# Mutating an antibody Fv against a molybdopterin synthase sulfur carrier subunit

The target, the molybdopterin synthase sulfur carrier subunit from Nitrospirota: MAQVKLFGMLKTLVAGVNILDMPLADGAQVKDLVDALYVQYPTLGELLRQKKVVVSVNQEIAHWETTLAESDEIALLPPFAGGA

The starting Fv: VH: QVQLTESGPGLVAPSQSLSITCTVSGFSLTSSNVHWVRQPPGKGLEWLVVITKDGGTRYNSALKSRLSISKDNSKSQVFLKMNSLQTDDTAMYYCARGNAMDYWGQGTTLTVSS VL: DIELTQSPATLSVTPGDSVSLSCRASQSIEDNLHWYQQKSHESPRLLIKYATTLESGIPSRFSGSGSGTDFTLSINSVETEDFGMYFCQQNQKLPLTFGGGTKLEIK

This is the structural model for those sequences.
Amino acid sequence: MAQVKLFGMLKTLVAGVNILDMPLADGAQVKDLVDALYVQYPTLGELLRQKKVVVSVNQEIAHWETTLAESDEIALLPPFAGGA
Amino acid sequence: QVQLTESGPGLVAPSQSLSITCTVSGFSLTSSNVHWVRQPPGKGLEWLVVITKDGGTRYNSALKSRLSISKDNSKSQVFLKMNSLQTDDTAMYYCARGNAMDYWGQGTTLTVSS
Amino acid sequence: DIELTQSPATLSVTPGDSVSLSCRASQSIEDNLHWYQQKSHESPRLLIKYATTLESGIPSRFSGSGSGTDFTLSINSVETEDFGMYFCQQNQKLPLTFGGGTKLEIK
Repeated sequence: MAQVKLFGMLKTLVAGVNILDMPLADGAQVKDLVDALYVQYPTLGELLRQKKVVVSVNQEIAHWETTLAESDEIALLPPFAGGA
Repeated sequence: QVQLTESGPGLVAPSQSLSITCTVSGFSLTSSNVHWVRQPPGKGLEWLVVITKDGGTRYNSALKSRLSISKDNSKSQVFLKMNSLQTDDTAMYYCARGNAMDYWGQGTTLTVSS
Repeated sequence: DIELTQSPATLSVTPGDSVSLSCRASQSIEDNLHWYQQKSHESPRLLIKYATTLESGIPSRFSGSGSGTDFTLSINSVETEDFGMYFCQQNQKLPLTFGGGTKLEIK
């Protein structure tokens, strides 16, 4: 299970929680996480695909091909200035 | 005025299925999440499921195999279905709006009895 | 799952007393803790959201404090209308969970 932390207005897209537990296979990449999020939370997934919401892994902006480990700190960063 | 109103069958036999409807007014189902929460008589509150404003669904894993949730945004209705009812599903069933549940319906009682 | 433990289970007081109700989380939930009041035969009513924010329309004698794992609901000068059940609820992660409740009753 990958733990994905959400901030600010993004919480309203995921039942108001701070953390999502996402089942991802070993060796999954950021793009696989985005696809899984799109299935469960279409609006959030679309914002991720449009790069209006950015994936951070261990406090660094991640690439689509970045491989995810279970111990990674994964966060979704909202649009700047309160999310227009 | 924000309002939520639950309606359901009241009494159901064990092993049957149930459908409960939450009808909302004063807000759009496209602007808020809606939760279902139940409360057995004299007991505490148990979260069941949420449907998000964009249609995403997440279930309490203890009940996931028996629950489904859907909504019709144009009718302002949220639908909860529960299969394979047992007597311990007897409870008051509430729908509630938002991330902090700031508005609750008055609840509808479900009794599961042979 | 995140467990919320409320204490005491029952609190017997006279109107005019000031009281504190405790909610302890099994792991950090930051400030993502909400308080509800439930009177007999009524649905729950939101009192405090995000640990400290008073919901609109709730009397100022109610206040919330805490973060992380330890949270307190305070009622300054209890009124007769305040008797009933109080529940905490976490929204840190799914499944959402409620505490077992504290019954506030007249002594």

The site centers on a target loop running from Ala15 to Asn18 and continues into a strand at Ile19 and Asp21. Beside it lie the helical residue Thr12 and a second patch formed by Gln40, Tyr41, Pro42 and Thr43. At the start, the heavy chain touches Thr12, Ala15, Gly16, Tyr41 and Thr43, while the light chain mostly follows Gly16 through Asp21.

Antibody residues are labeled heavy or light and numbered sequentially along each chain; residues without a chain label belong to the target. All structures here are predictions, and every binding outcome is computed from them, not measured. Each variant is compared with the template, meaning the best design up to that point.

## CDR-H2 and the surface around Ala15

Heavy T52A/D54K is predicted to be damaging. In the template, heavy Thr52 rests against Ala15, while heavy Asp54 lies against Thr43 and hydrogen bonds to both its side chain and its backbone. The variant has no reliable pose, so its contacts cannot be read. Lysine cannot accept hydrogen bonds through its side chain as aspartate does, and alanine offers less surface than threonine, so either mutation could be responsible.

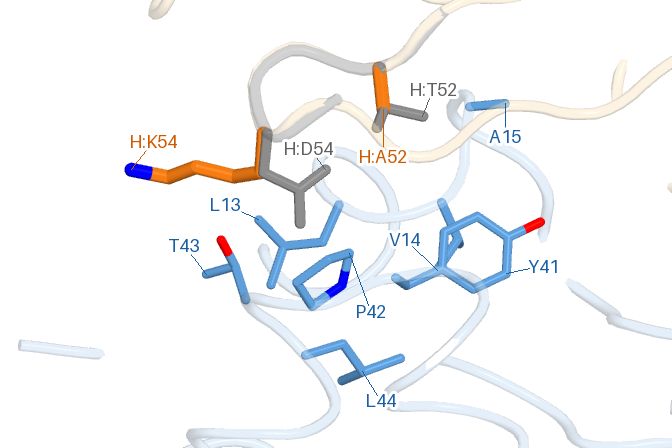
Heavy T52A/D54K laid onto the template's pose near Ala15, Tyr41 and Thr43, with old side chains in gray, new ones in orange and target residues in blue. Only one of the repeated predictions is pictured each time, with dashes for its possible hydrogen bonds; a bond that most other predictions lack is treated as absent in the text.

Heavy T52A alone also comes out behind in the prediction. Again the complex cannot be placed with confidence. Trimming the side chain that touches Ala15 is therefore enough to hurt, which suggests that this position needs some bulk. The separate effect of heavy D54K remains unknown.

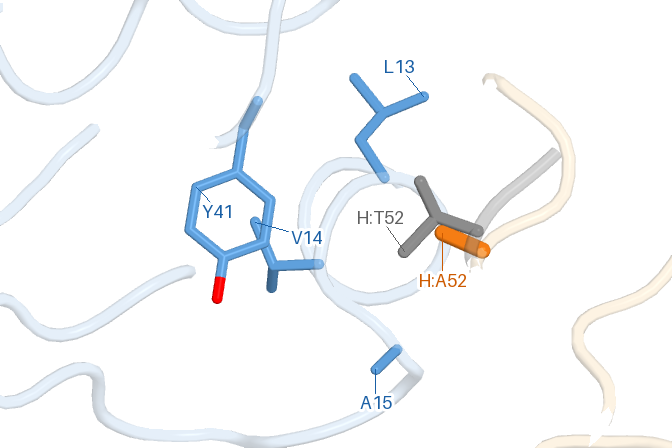
Heavy T52A beside target Leu13, Val14, Ala15 and Tyr41.

Heavy T52S/light I29Y is expected to reduce affinity. Serine keeps the hydroxyl of heavy Thr52 but drops its methyl group, and light Ile29 has no consistent target contact to lose. No dependable pose emerges. The result fits a need for nonpolar surface next to Ala15, although a large tyrosine could also disturb CDR-L1.

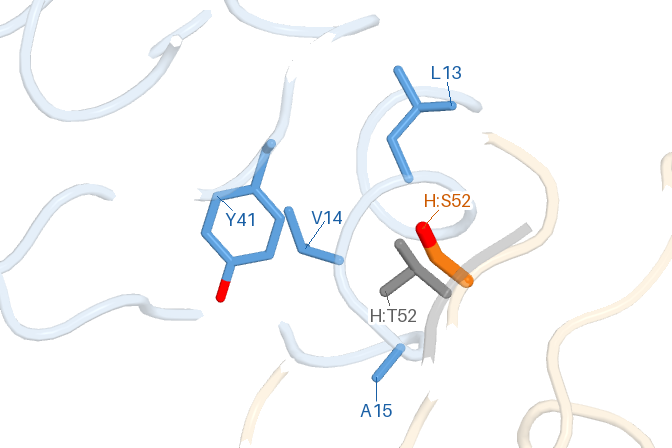
Heavy T52S with target Val14, Ala15 and Tyr41 nearby.

With heavy T57D/light L96Y, predicted affinity is lower. Both original residues are marginal contacts: heavy Thr57 grazes Gln40, and light Leu96 grazes Val17. The variant's pose is too uncertain to show whether the added charge, the larger ring or both are at fault, so the starting Fv remains the template.

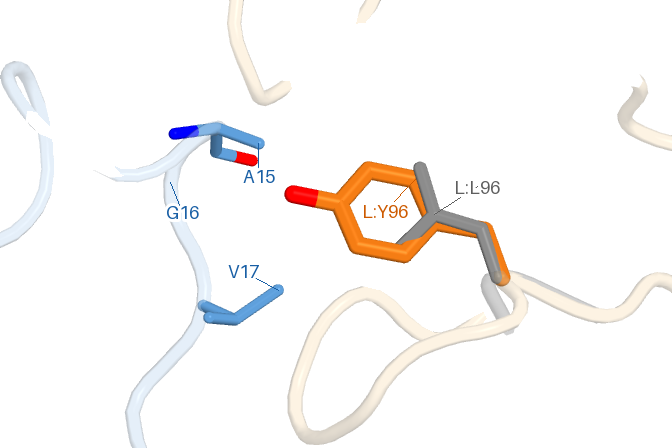
Light L96Y laid onto the template's pose, next to target Ala15, Gly16 and Val17.

Heavy T52L is predicted to bind far more tightly. Where threonine touches only Ala15, leucine reaches both Ala15 and Tyr41. Its neighbors gain packing too: heavy Asp54 on Pro42, heavy Arg58 on Gln40 and heavy Asn99 on Ala15. Heavy Lys53 does lose its hydrogen bond to Thr12.

The likely explanation is that a longer, nonpolar side chain fills the space between the alanine methyl and the tyrosine ring, tying the two parts of the site together. That also fits the poorer showing of the variants with alanine or serine here. This variant becomes the template.

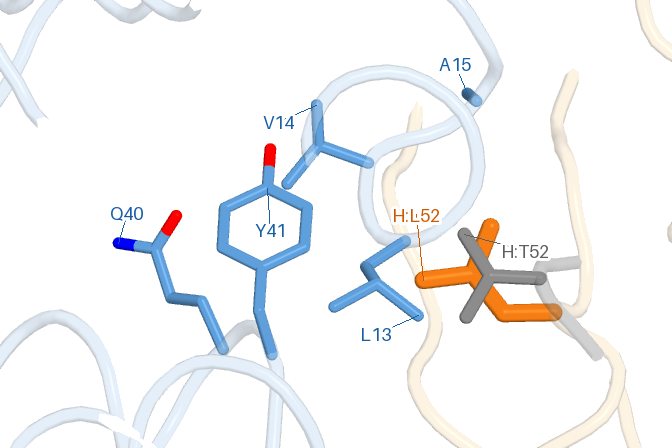
Heavy T52L among target Val14, Ala15, Gln40 and Tyr41.

## The Gly16 backbone and the Gln40 patch

Light N32H is predicted to bind more weakly. In this template, light Asn32 hydrogen bonds to the backbone of Gly16. Histidine gives up that bond and leans on Asn18 instead, and light Asn91 loses its own bonds to the backbone of Ala15 and Gly16. Glycine has no side chain, which leaves its backbone open to a compact amide. The bulkier ring probably cannot reproduce that geometry and unsettles its neighbor as well.

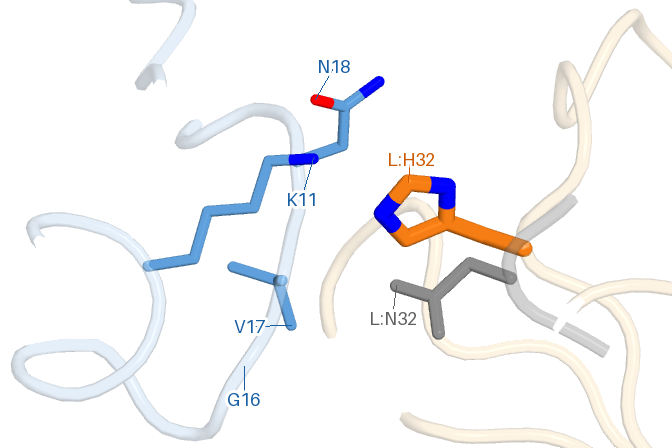
Light N32H near target Lys11, Gly16, Val17 and Asn18.

Heavy R58K comes out behind in the prediction, even though it keeps the positive charge. Heavy Arg58 both hydrogen bonds to and packs against Gln40 and Tyr41. Lysine retains only the bond to Gln40 and the packing on Tyr41. Arginine's flat guanidinium group, with several donors, seems better able to serve both residues at once.

The contacts also shift elsewhere. Heavy Lys53 and heavy Asn99 pick up Thr12, and light Asn91 pairs with the backbone of Asn18. Meanwhile, heavy Asp54 leaves Pro42, heavy Asn99 leaves Ala15, and light Asn32 loses its bond to Gly16.

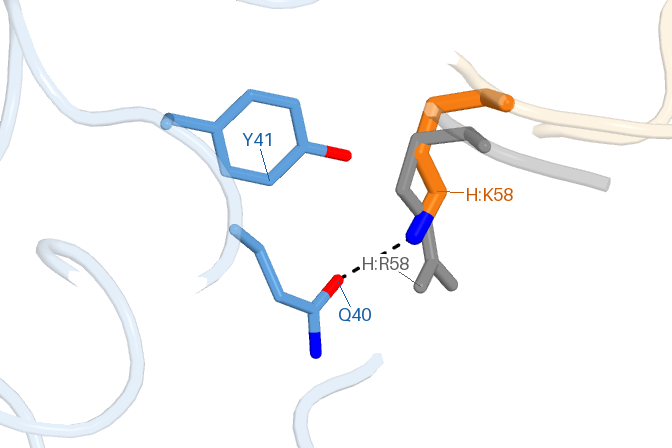
Heavy R58K facing target Gln40 and Tyr41.

Heavy G56S/light L96S is predicted to be advantageous. Heavy Ser56 only brushes Gln40 and Pro42, as the glycine does, while light Ser96 gives up leucine's faint contact with Val17. Heavy Asp54 loses packing on Pro42 and Thr43, and light Asn91 loses its bond to Gly16.

These contacts do not explain the gain. Serine might restrain CDR-H2 more than glycine does, or a smaller residue at light 96 might give the loops room to settle, but neither mutation is tested alone. Both are carried forward in the new template.

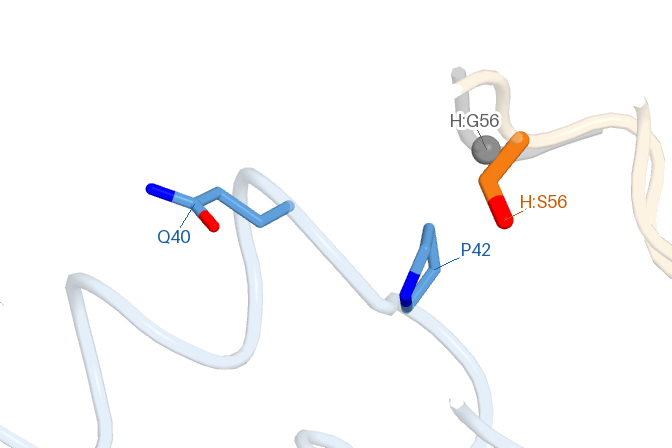
Heavy G56S beside target Gln40 and Pro42.

## The loop from Ala15 to Val17

Predicted affinity is lower for light N32A/L94M. Light Ala32 cannot make the side-chain hydrogen bond to Gly16 and only skims Asn18. Light Met94 covers Val17 just as the leucine does. The missing bond is the more obvious suspect, though a cost from the more flexible methionine cannot be excluded.

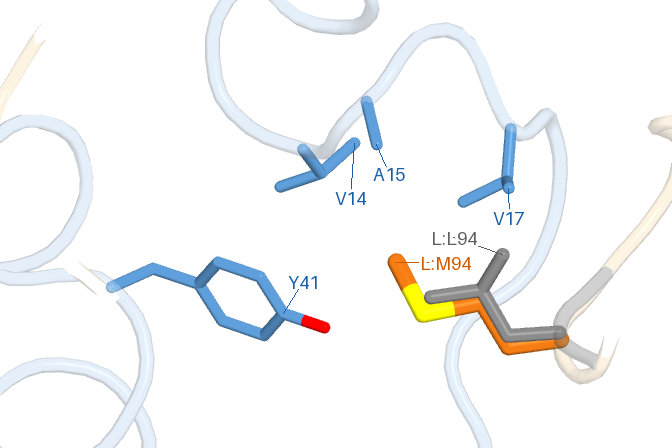
Light L94M with target Val14, Ala15, Val17 and Tyr41.

Light N32H, now made on the template that carries both serines, is expected to reduce affinity sharply. It again removes the asparagine that bonds to Gly16, and this time there is no trustworthy pose. Histidine fares poorly in both backgrounds, which supports the idea that this position needs the size and shape of asparagine as well as polarity.

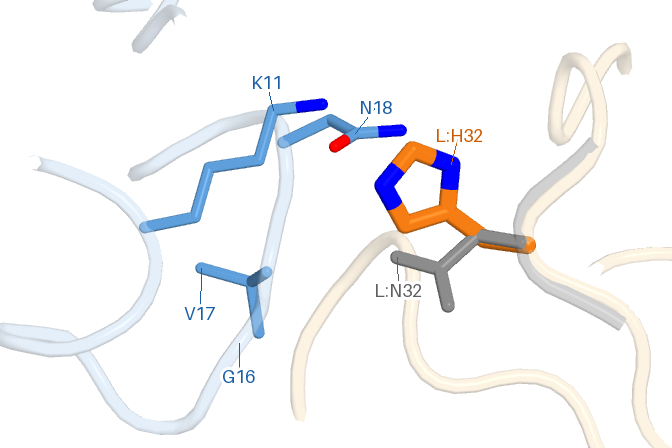
Light N32H laid onto the template's pose by target Gly16, Val17 and Asn18.

Heavy V50I is predicted to bind more weakly. Heavy Val50 is only just in contact with Ala15 in this template, and isoleucine packs against it more fully. The contacts therefore offer no reason for the decline. The extra carbon may crowd a spot already shared with heavy Leu52, but that is a guess. A fuller contact does not by itself make a better design.

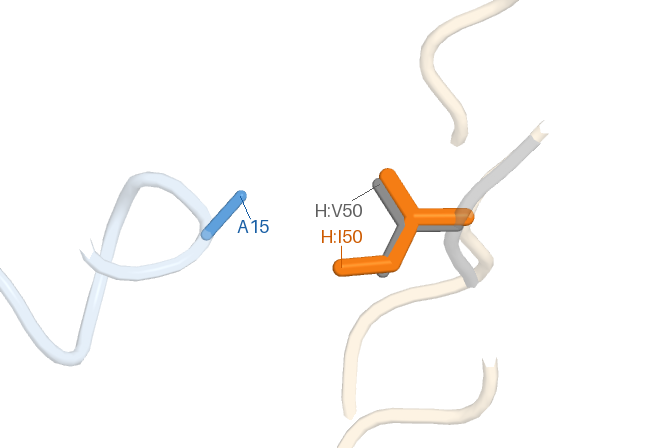
Heavy V50I next to target Ala15.

Light N32R/N91E falls far behind in the prediction. It replaces two amides that bond to the target backbone, light Asn32 at Gly16 and light Asn91 at Ala15, and the resulting complex has no credible pose. Both new side chains are longer and charged, so they may overshoot their partners and be costly to bury. The pair does not reveal how much each contributes.

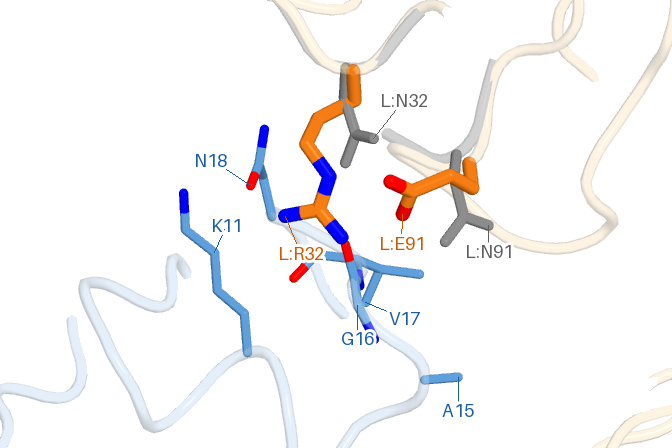
Light N32R/N91E laid onto the template's pose around target Ala15, Gly16 and Asn18.

Heavy N99D is expected to enhance affinity. Heavy Asn99 packs against Ala15 and Gly16 in this template, and aspartate keeps both contacts while adding a hydrogen bond to the Gly16 backbone. Nearby, heavy Asn33 gains a bond to the backbone of Thr12, heavy Lys53 packs on Thr12, and heavy Val50 settles against Ala15.

Aspartate is nearly the same size as asparagine but is a stronger acceptor, well suited to a backbone NH. It plausibly anchors the loop without demanding more room. The mutation joins the template.

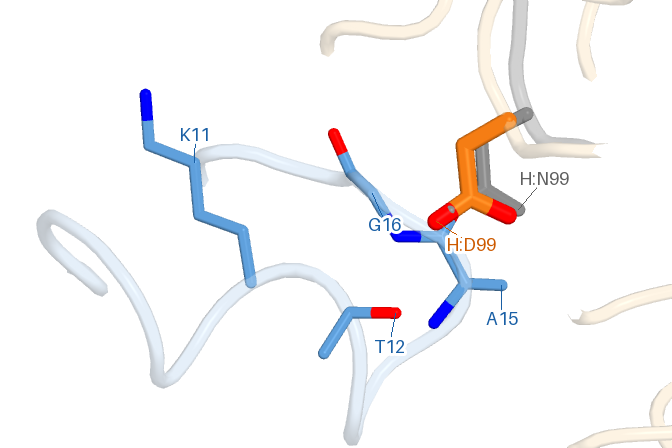
Heavy N99D near target Lys11, Thr12, Ala15 and Gly16.

## CDR-L3 along Val17, Asn18 and Ile19

Light Q92E is predicted to be damaging. Light Gln92 pairs backbone to backbone with Asn18 and Ile19, makes a further hydrogen bond to Asn18, and packs on both. Glutamate preserves the hydrogen bonds but loses the packing on Ile19. Light Lys93 also comes off Ile19, light Glu30 comes off Asn18, and heavy Leu52 shifts from Ala15 to Val14.

This is an amide-to-acid swap like heavy N99D, but here no new bond pays for the charge. A carboxylate beside the nonpolar Ile19, and possibly close to light Glu30, may loosen this edge of the interface.

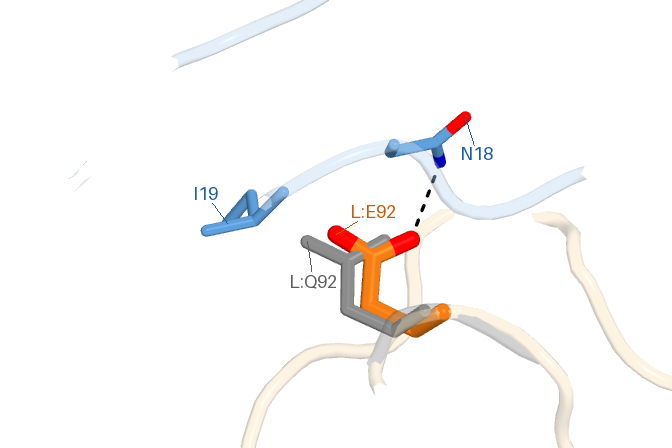
Light Q92E alongside target Asn18 and Ile19.

Light N32H/L94F is predicted to bind much more weakly. Light Phe94 spreads over Ala15, Val17, Leu20 and Tyr41, where leucine touches only Val17, and heavy Leu52 adds a contact with Val14. However, light His32 again trades the Gly16 bond for packing on Asn18, light Asn91 loses its bond to Ala15, and light Glu30 moves off Asn18. The histidine's earlier results make it a likely cause. Phenylalanine is never tested alone, so all that can be said is that its wider contact does not rescue the pair.

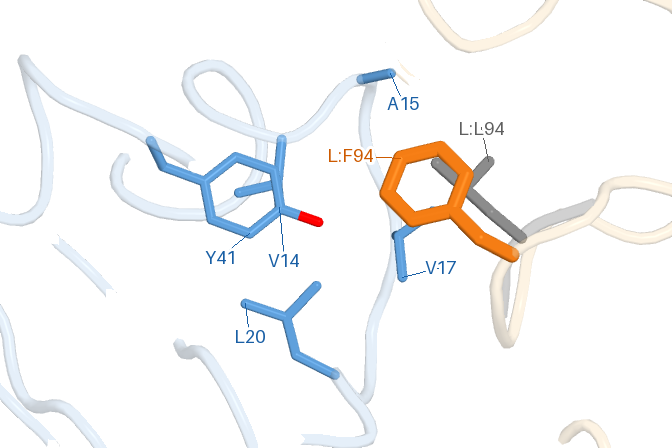
Light L94F among target Ala15, Val17, Leu20 and Tyr41.

## The interface as a whole

The best design carries heavy T52L/G56S/N99D and light L96S. It comes out far ahead of the starting Fv in the prediction, with a confidently modeled interface.

Its sequence: VH: QVQLTESGPGLVAPSQSLSITCTVSGFSLTSSNVHWVRQPPGKGLEWLVVILKDGSTRYNSALKSRLSISKDNSKSQVFLKMNSLQTDDTAMYYCARGDAMDYWGQGTTLTVSS VL: DIELTQSPATLSVTPGDSVSLSCRASQSIEDNLHWYQQKSHESPRLLIKYATTLESGIPSRFSGSGSGTDFTLSINSVETEDFGMYFCQQNQKLPSTFGGGTKLEIK

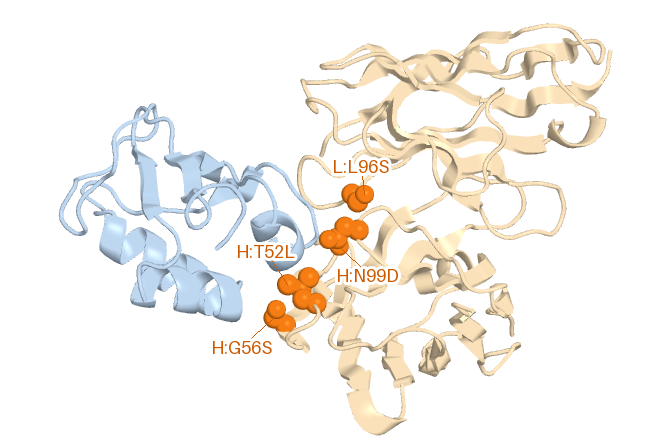
The final complex, with the target in pale blue, the Fv in pale orange and the side chains that differ from the start as orange spheres.

The predictions favor a nonpolar side chain at heavy 52 that is long enough to span Ala15 and Tyr41, with leucine giving the largest gain. They also favor short polar groups against the exposed backbone of Ala15 and Gly16: aspartate at heavy 99 and asparagine at light 32, with light Asn91 alongside. Arginine is preferred to lysine at heavy 58, over Gln40 and Tyr41, and neutral glutamine is preferred to glutamate at light 92, along Asn18 and Ile19.

The modeled interface also keeps heavy Asn33 bonded to Thr12, heavy Asp54 bonded to Thr43, light Leu94 on Val17, and a salt bridge from light Lys93 to Asp21, though none of these is tested alone. The serines at heavy 56 and light 96 are supported only as a pair.

The predictions argue against shrinking heavy 52, enlarging heavy Val50 to isoleucine, and replacing the light-chain asparagines with rings or long charged side chains. Added packing is favored when the hydrogen bonds to the Ala15–Gly16 backbone survive it, and even then it is no guarantee.